Tuning an antibody Fv against a Paenibacillus DUF7660 protein

The target is a DUF7660 family protein from an unclassified Paenibacillus. Its sequence, which may be one domain of the protein, is: MGKPNDLIDHIKTKEDFIQFVSLLRDNLAHKPEEWENRALADYFDAIESWMQDMDGFYQNQNKETPADASWQLFASILMAAKYYE

The site is mostly helical, with adjoining loops, and mixes acidic, polar and aromatic side chains. The binder is an antibody Fv with this starting sequence: VH: EVQLVQSGGGLVQPGRSLRLSCTASGFTFSSYAMSWVRQAPGKGLEWVGFIQKKTKSYTTEYAASVKGRFTISRDDSKSIAYLQMNSLKTEDTAVYYCTRLTGEFAYWGQGTLVTVSS VL: DVVMTQSPLSLPVTPGEPASISCRSSQSYVSGDGQDRLDWYLQKPGQSPQLLIYLASNRLSGVPDRFSGSGSGTDFTLKISRVEAEDVGVYYCMQKQRGGILTFGPGTKVDIK

Here is the predicted structure of the unmutated complex.
């Protein structure tokens, strides 16, 4: 996990999430050196690993793991999968 | 609860070999890289090497001081990481830690003393 | 190869007073989320190292508020606002390179004078 991205903190709607996904796609195209997980298989592996560890991530921020799915949670997972090893 | 329980170690003569084991529990072992770190008596921490997870083809890297003499391997079916130490030298005397330091979380084994002495 | 230094290497402190430890790396490594890949560990006498600060400034859950990390690029600082007796030990910075290679600083021994 990194520090919260300001963009993720503001995601509330489906439209916000769509915009986030577009920005993430553009980031991969223009700054691939920022991505630890560039192959699709590595990206899905990172999603799985992050979700297995996410309780610890929220605990380290003095927060509870979200009980329900949300657009913000989906965005957090996709961002973490960029770099989570 | 994540645990890394180490075994092996002991006193060996220079030039001999020794194998350390690290048994992992509390997480999906095959999904994480594993590292070895050592600490000579009264000295600082020194990275020894790592082995990547399955999806990154189990690649390895080693510190220059041990490259060619040490081999890191793993058995995902048993959740065990290994450090094979060949051609041991007196300067390899240290406490050896297995670690999972990938991502933002850190887990350390209890440490295993290896003494290389005549 | 990455070279890391720490200053000071020995830091005697009076209980209740602040302490500051500098760490410098010869190279910058930043994770994909923009955070510096620099961690701080404390090794208390007779114990395994324990993580205090990850990614330069994030305090691990359960670490007291008196510990804070700062810095970016190649220069980082760990501060203890009020040193307590339980803070005695050796503090290491550690940089994680891309691909998983780790480099530790030489350590700073914090002791009560």
């Amino acid at each position: 996990m990194g520090k919260p991205n300001d963009l993720i903190d503001h995601i509330k709607t489906k439209e916000d999430f769509i915009q986030f996904v577009s920005l993430l796609r553009d980031n991969l195209a223009h700054k691939p050196e920022e991505w630890e997980n560039r192959a699709l298989a590595d990206y899905f592996d990172a999603i799985e690993s992050w979700m297995q560890d996410m309780d610890g991530f929220y605990q380290n921020q003095n927060k509870e793991t979200p009980a329900d799915a949300s657009w913000q949670l989906f965005a957090s997972i996709l961002m973490a999968a960029k770099y989570y090893e | 609860e994540v645990q890394l329980v180490q075994s092996g170690g002991g006193l060996v003569q220079p030039g001999r070999s020794l194998r350390l084991s690290c048994t992992a529990s509390g997480f999906t072992f095959s999904s994480y890289a594993m590292s070895w770190v050592r600490q000579a008596p009264g000295k600082g921490l020194e990275w020894v090497g790592f082995i990547q997870k399955k999806t990154k083809s189990y690649t390895t890297e080693y510190a220059a001081s041990v490259k060619g003499r040490f081999t890191i391997s793993r058995d995902d079916s048993k959740s065990i990481a290994y450090l094979q130490m060949n051609s041991l030298k007196t300067e390899d005397t240290a406490v050896y830690y297995c670690t999972r330091l990938t991502g933002e979380f850190a887990y350390w084994g209890q440490g295993t003393l290896v003494t290389v002495s005549s | 190869d990455v070279v890391m230094t720490q200053s000071p290497l020995s830091l005697p402190v009076t209980p209740g007073e602040p302490a500051s430890i500098s760490c410098r790396s010869s190279q910058s490594y930043v994770s994909g989320d923009g955070q510096d890949r620099l961690d701080w560990y404390l090794q208390k006498p007779g114990q395994s190292p324990q993580l205090l600060i990850y990614l330069a400034s994030n305090r691990l859950s359960g670490v007291p508020d008196r510990f804070s990390g700062s810095g970016s690029g190649t220069d980082f600082t760990l501060k203890i606002s009020r040193v307590e007796a339980e803070d005695v030990g050796v503090y290491y910075c550690m940089q994680k390179q891309r691909g998983g290679i780790l480099t530790f600083g030489p350590g700073t021994k914090v002791d009560i004078k």

Binder residues are marked HC for heavy chain or LC for light chain, and unmarked residues belong to the target. Numbering is sequential along each chain. All structures and binding effects described here are computed, so experiments could tell a different story.

At the start, HC K53 forms a salt bridge with target D45, HC R100 with D53, LC R37 with E85 and LC R98 with E36. Each candidate is made from, and compared with, the best design so far, called the working design.

Candidate 1 combines HC K53R in CDR-H2 with HC R100S in CDR-H3, and predicted binding is weaker. The original residues pair with target D45 and D53. Arginine keeps the charge in a bulkier group, while serine removes it. Neither new residue can be placed reliably, so contacts cannot show which is responsible. The working design is unchanged.

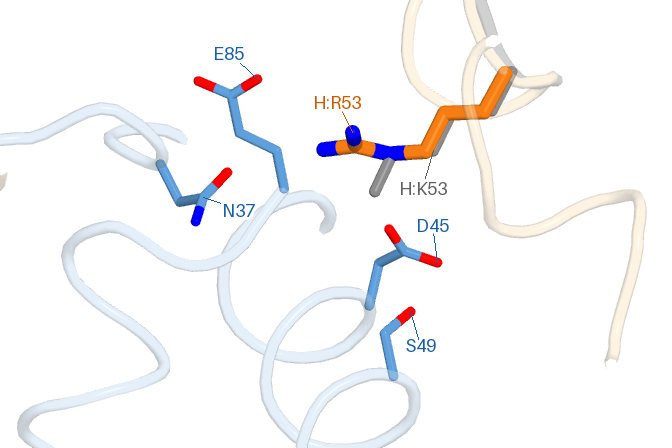
HC K53R overlaid on the earlier pose near target N37, D45, S49 and E85, with the old side chain gray, the new one orange and target residues blue. Only one of the repeated predictions is pictured each time, with dashes for its possible hydrogen bonds; the description keeps to bonds found in a majority of the models.

Candidate 2, with HC R100P and LC R98P, is a poorer predicted binder and is set aside. LC R98, in CDR-L3, normally pairs with target E36 and hydrogen bonds to the E33 backbone, although it lies near the like charge of R38. Prolines remove the positive charges and may distort the loops, but the new binding geometry is too uncertain to confirm this.

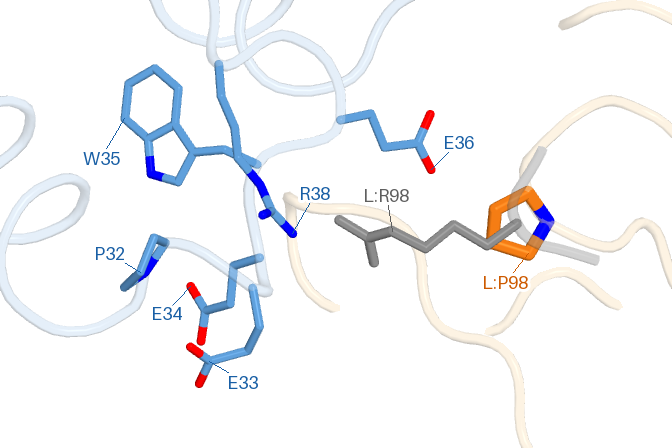
LC R98P beside target E33, E36 and R38.

Candidate 3 tries HC R100H and LC R98W and is expected to be a weaker binder. Neither ring reproduces arginine's flexible, charged reach toward target D53 or E36. With no dependable pose, the cause remains unresolved, and the starting design stays.

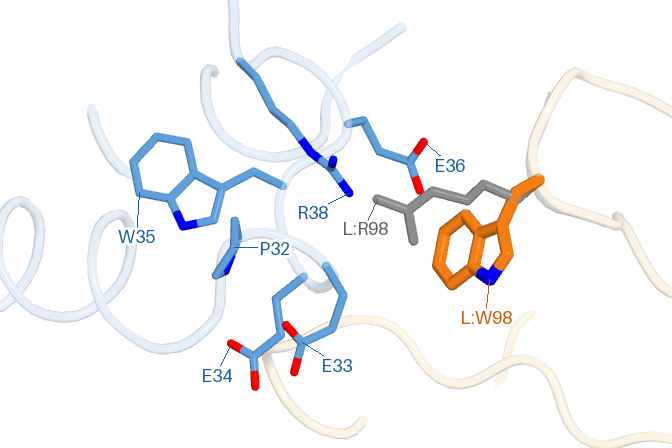
LC R98W overlaid on the earlier pose near target E33, E36 and R38.

Candidate 4 pairs HC Y32R in CDR-H1 with LC S31T in CDR-L1, and predicted binding is stronger. The tyrosine lay against target S49 and D53, hydrogen bonding to the latter. Arginine hydrogen bonds to S49 and forms a salt bridge with D53. Threonine, a methyl group larger than serine, reaches Y83 from a position that had no lasting contact. Elsewhere, LC D33 gains a hydrogen bond to Y83 and HC T28 loses its bond to Q52. Charge pairing, added packing or both could explain the gain. Both substitutions are carried forward.

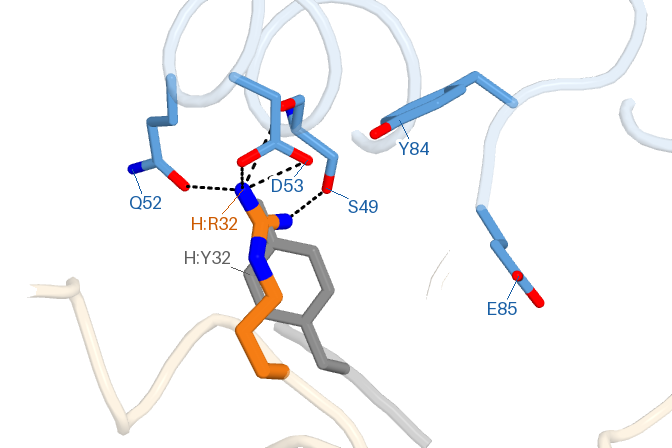
HC Y32R with target S49, Q52 and D53.

Candidate 5 introduces HC G103L in CDR-H3, which is predicted to be helpful. Glycine only grazed target E85, whereas leucine rests against Y83, and LC R37 and LC Y54 pick up contacts with E85 and N60, respectively. The benefit may come from placing a side chain beside an aromatic surface, or from restraining a flexible loop. This becomes the working design.

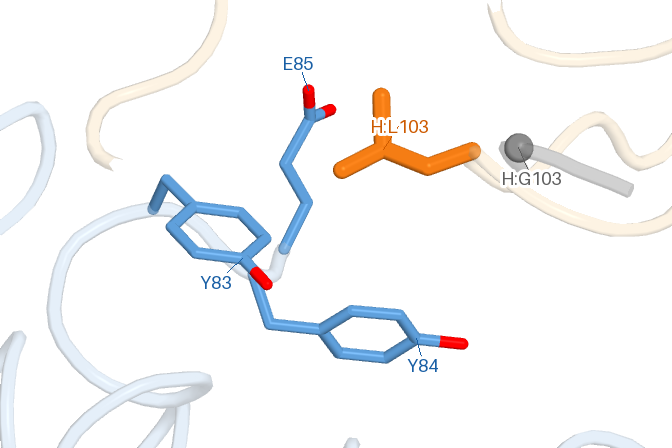
HC G103L with target Y83, Y84 and E85.

Candidate 6 changes the next CDR-H3 residues, HC E104Y and HC F105R, and is a better predicted binder. Glutamate lay against target F57. Tyrosine spreads across W50, G56, F57 and Y84, hydrogen bonds to W50 and keeps the backbone bond to N60. Next door, phenylalanine's packing against G56 and N60 gives way to arginine's hydrogen bonds with Q59 and N60. A ring now faces aromatic residues and a polar group faces amides, a plausible match, though this candidate cannot divide the credit. Both substitutions join the working design.

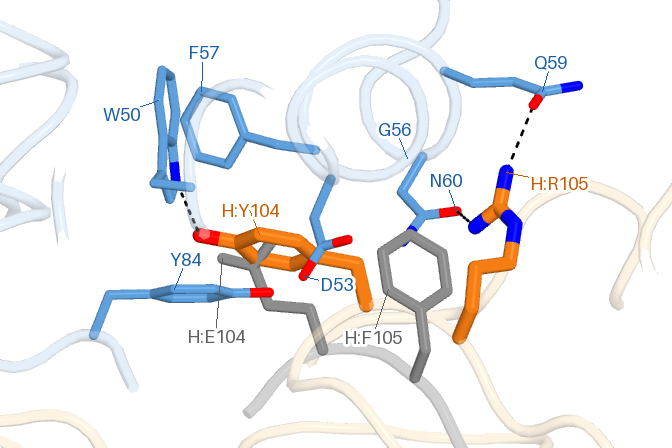
HC E104Y and HC F105R among target W50, G56, F57, Q59, N60 and Y84.

Candidate 7 carries HC T28Y in CDR-H1, and predicted binding is about the same. Threonine has no persistent contact in the working design, while tyrosine reaches target Q52. Touching this flexible polar side chain apparently adds little, and the substitution is not kept.

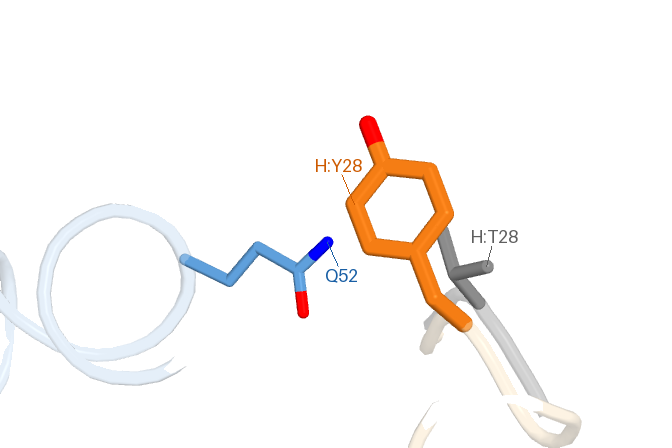
HC T28Y near target Q52.

With HC R105Y, candidate 8 is expected to be a weaker binder. Tyrosine settles against target D53 and gives up the hydrogen bonds to Q59 and N60. This suggests that arginine's long reach and hydrogen bond donors are worth more here than ring packing. Arginine stays.

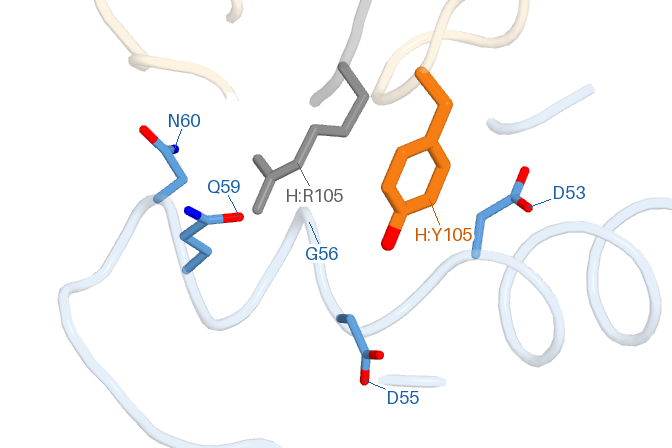
HC R105Y with target D53, Q59 and N60.

In candidate 9, HC L103A is predicted to be harmless, though no improvement. Leucine by now touches both target Y83 and Y84. Alanine retains only Y84, while HC Y104 gains contact with D53. A small side chain therefore seems sufficient in this setting. The working design keeps leucine.

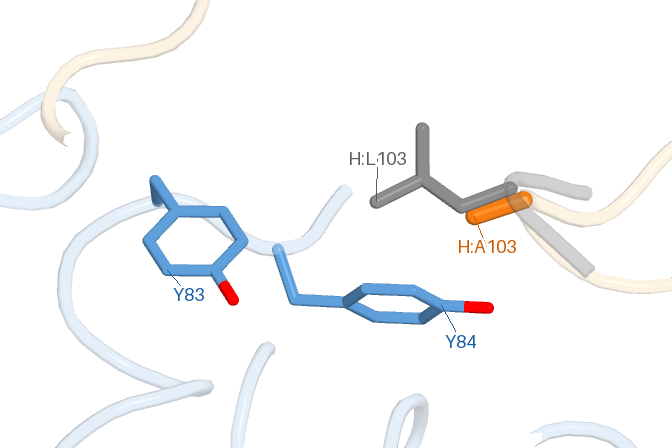
HC L103A beside target Y83 and Y84.

Candidate 10 combines HC R105W with LC S61L in CDR-L2, and predicted binding is weaker. Tryptophan lies against target G56 without arginine's bonds to Q59 and N60. Leucine keeps serine's contact with Q59 but loses its backbone bond to N60, and the framework residue LC Y54 also stops hydrogen bonding to N60. The thinning of this polar network is a likely cause. Neither substitution is kept.

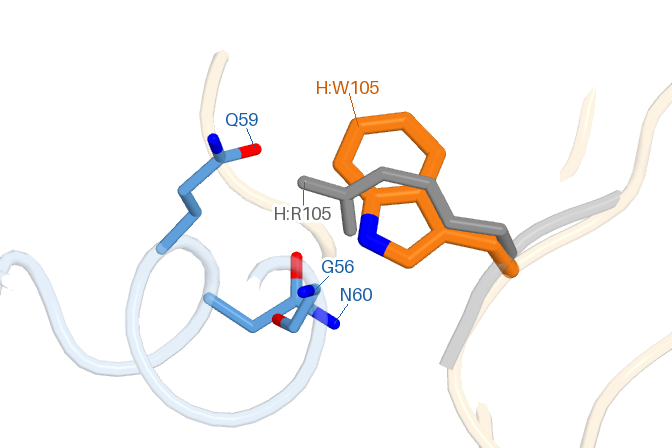
HC R105W with target G56, Q59 and N60.

Candidate 11 makes HC R100N alone, leaving predicted binding essentially unchanged. Asparagine has no stable target contact, and the salt bridges to D53 from both HC R100 and HC R32 disappear, while HC T102 gains a hydrogen bond to it. Loss of the HC R100 salt bridge is thus an insufficient explanation for candidates 1 to 3, although those had different surroundings. The working design stands.

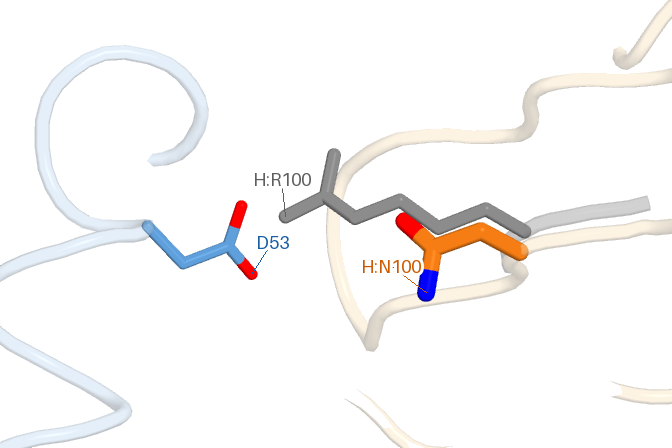
HC R100N near target D53.

Candidate 12, carrying HC Y104R, is a far poorer predicted binder and is dropped. Arginine still touches target F57, keeps the backbone bond to N60 and adds a hydrogen bond to Y83. However, the contacts with W50, G56 and Y84 vanish. This single substitution shows the tyrosine's importance, probably because a flexible charged chain cannot fill an aromatic patch as a ring does.

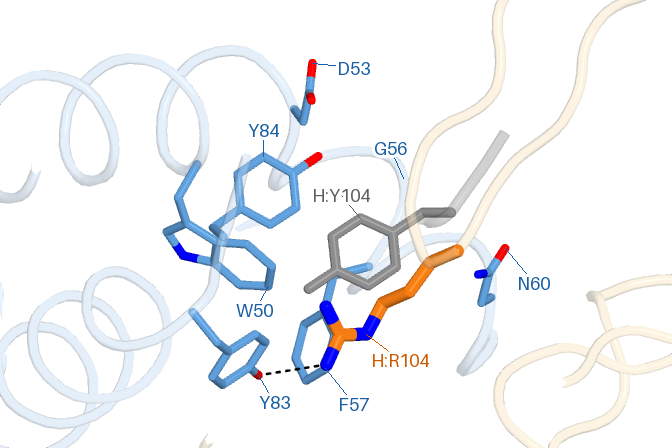
HC Y104R among target W50, G56, F57, N60, Y83 and Y84.

Candidate 13 alters CDR-L1 with LC T31P and LC G32S, a pair predicted to be harmful. Proline loses threonine's contact with target Y83. Serine touches E34 and K82 and bonds to the E34 backbone, but glycine's backbone bonds to E36 and K82 are gone, as is the salt bridge from LC R37 to E36. Either substitution could be reshaping the loop, and both are discarded.

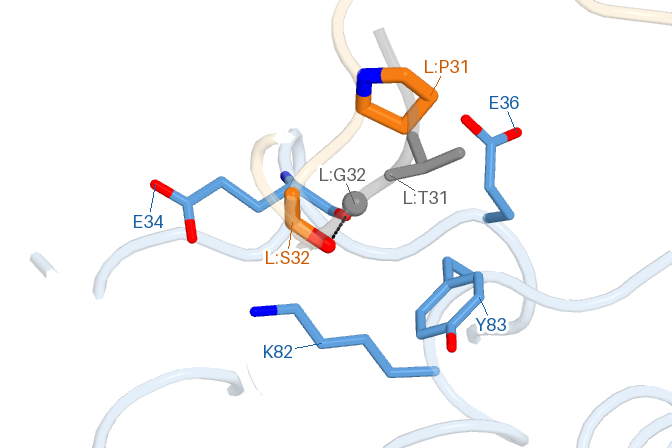
LC T31P and LC G32S with target E34, E36, K82 and Y83.

Candidate 14 has HC L103T and LC G32N and is expected to bind about as well as the working design, which is retained. Threonine, like alanine before it, keeps only target Y84. Asparagine trades glycine's backbone bonds for contact with E34, and LC T31 leaves Y83. Similar losses occurred in candidate 13, so they alone do not explain that result.

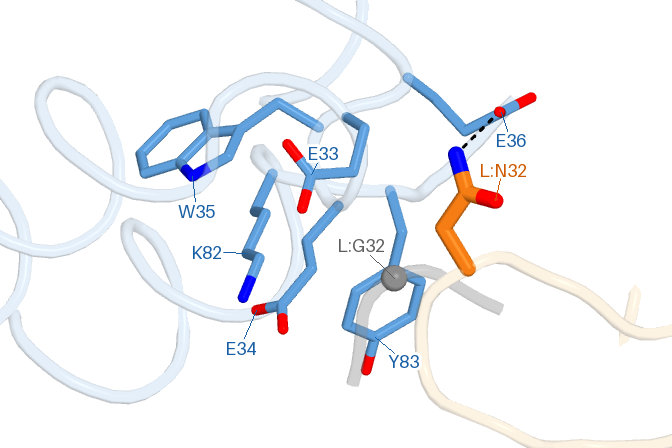
LC G32N near target E34, E36, K82 and Y83.

For candidate 15, with HC L103V and HC Y104D, predicted binding is much weaker. Valine preserves leucine's contacts with target Y83 and Y84, whereas aspartate keeps only the backbone bond to N60. Aspartate is the likelier cause, since it vacates the aromatic patch and brings negative charge to an acidic site. The pair is not adopted.

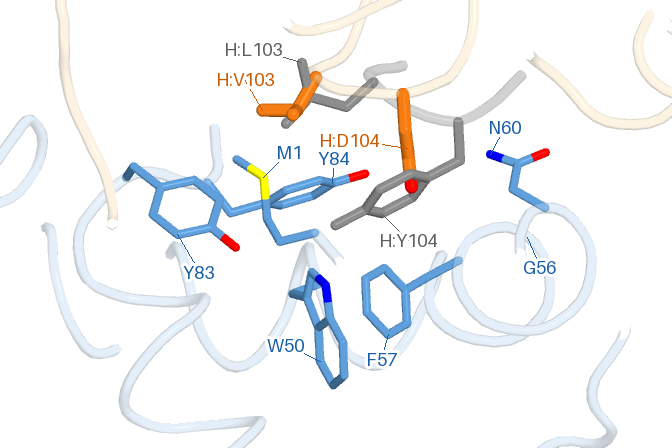
HC L103V and HC Y104D with target W50, F57, N60, Y83 and Y84.

Candidate 16 joins HC T102L in CDR-H3 to LC T31R and is a poorer predicted binder. Leucine only brushes target D53 and Y84, where threonine sat against D53. Arginine leaves Y83 to pair with E36 and bond to the E33 backbone. Meanwhile, LC G32 loses its bond to E36, LC R98 its packing there, and HC Y104 its bond to W50. The new salt bridge may come at the expense of existing contacts. Both threonines stay.

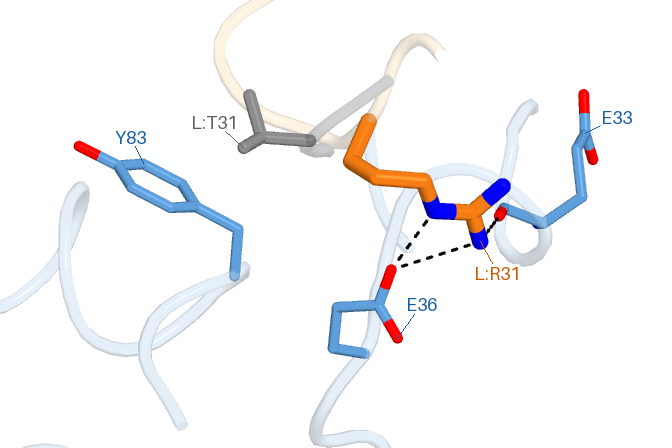
LC T31R with target E33, E36 and Y83.

In candidate 17, HC T102R is predicted to be neutral. Threonine's packing against target D53 becomes a salt bridge, with a hydrogen bond to the E85 backbone, while HC L103 loses Y83. The cost of stripping water from the charges may offset the new bonds. The substitution is not carried forward.

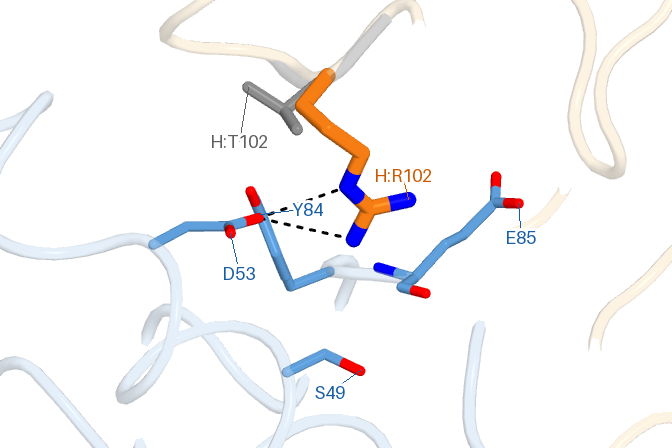
HC T102R with target S49, D53, Y84 and E85.

The best design overall is candidate 6, carrying HC Y32R, HC G103L, HC E104Y, HC F105R and LC S31T. It is a far better predicted binder than the start, with moderate confidence in the modelled interface. Its sequence is: VH: EVQLVQSGGGLVQPGRSLRLSCTASGFTFSSRAMSWVRQAPGKGLEWVGFIQKKTKSYTTEYAASVKGRFTISRDDSKSIAYLQMNSLKTEDTAVYYCTRLTLYRAYWGQGTLVTVSS VL: DVVMTQSPLSLPVTPGEPASISCRSSQSYVTGDGQDRLDWYLQKPGQSPQLLIYLASNRLSGVPDRFSGSGSGTDFTLKISRVEAEDVGVYYCMQKQRGGILTFGPGTKVDIK

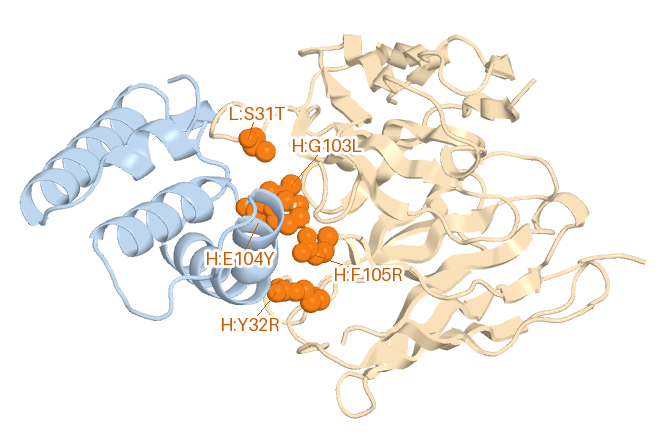
The whole final complex, with the target pale blue, the binder pale orange and side chains that differ from the start as orange spheres.

The predictions favor an aromatic anchor surrounded by polar and positively charged groups. The clearest preference is for tyrosine at HC 104, against target W50, G56, F57 and Y84. Beside it, HC 105 does best with arginine, which bonds to Q59 and N60 alongside the N60 bonds from LC Y54 and LC S61. HC 103 benefits from replacing glycine, but alanine serves about as well as leucine. HC R32 near D53 and LC T31 against Y83 are favored as a pair.

Around this core, the modelled interface matches target acids with basic residues: HC K53 with D45, HC K56 with D42, LC R37 with E36 and E85, and LC R98 with E36. Adding or removing an arginine near D53, at HC 102 or HC 100, makes little predicted difference. The predictions argue most strongly against charged residues at HC 104, and also against aromatic rings at HC 105. Prolines in the contacting loops deserve caution too, although they appear only in paired substitutions.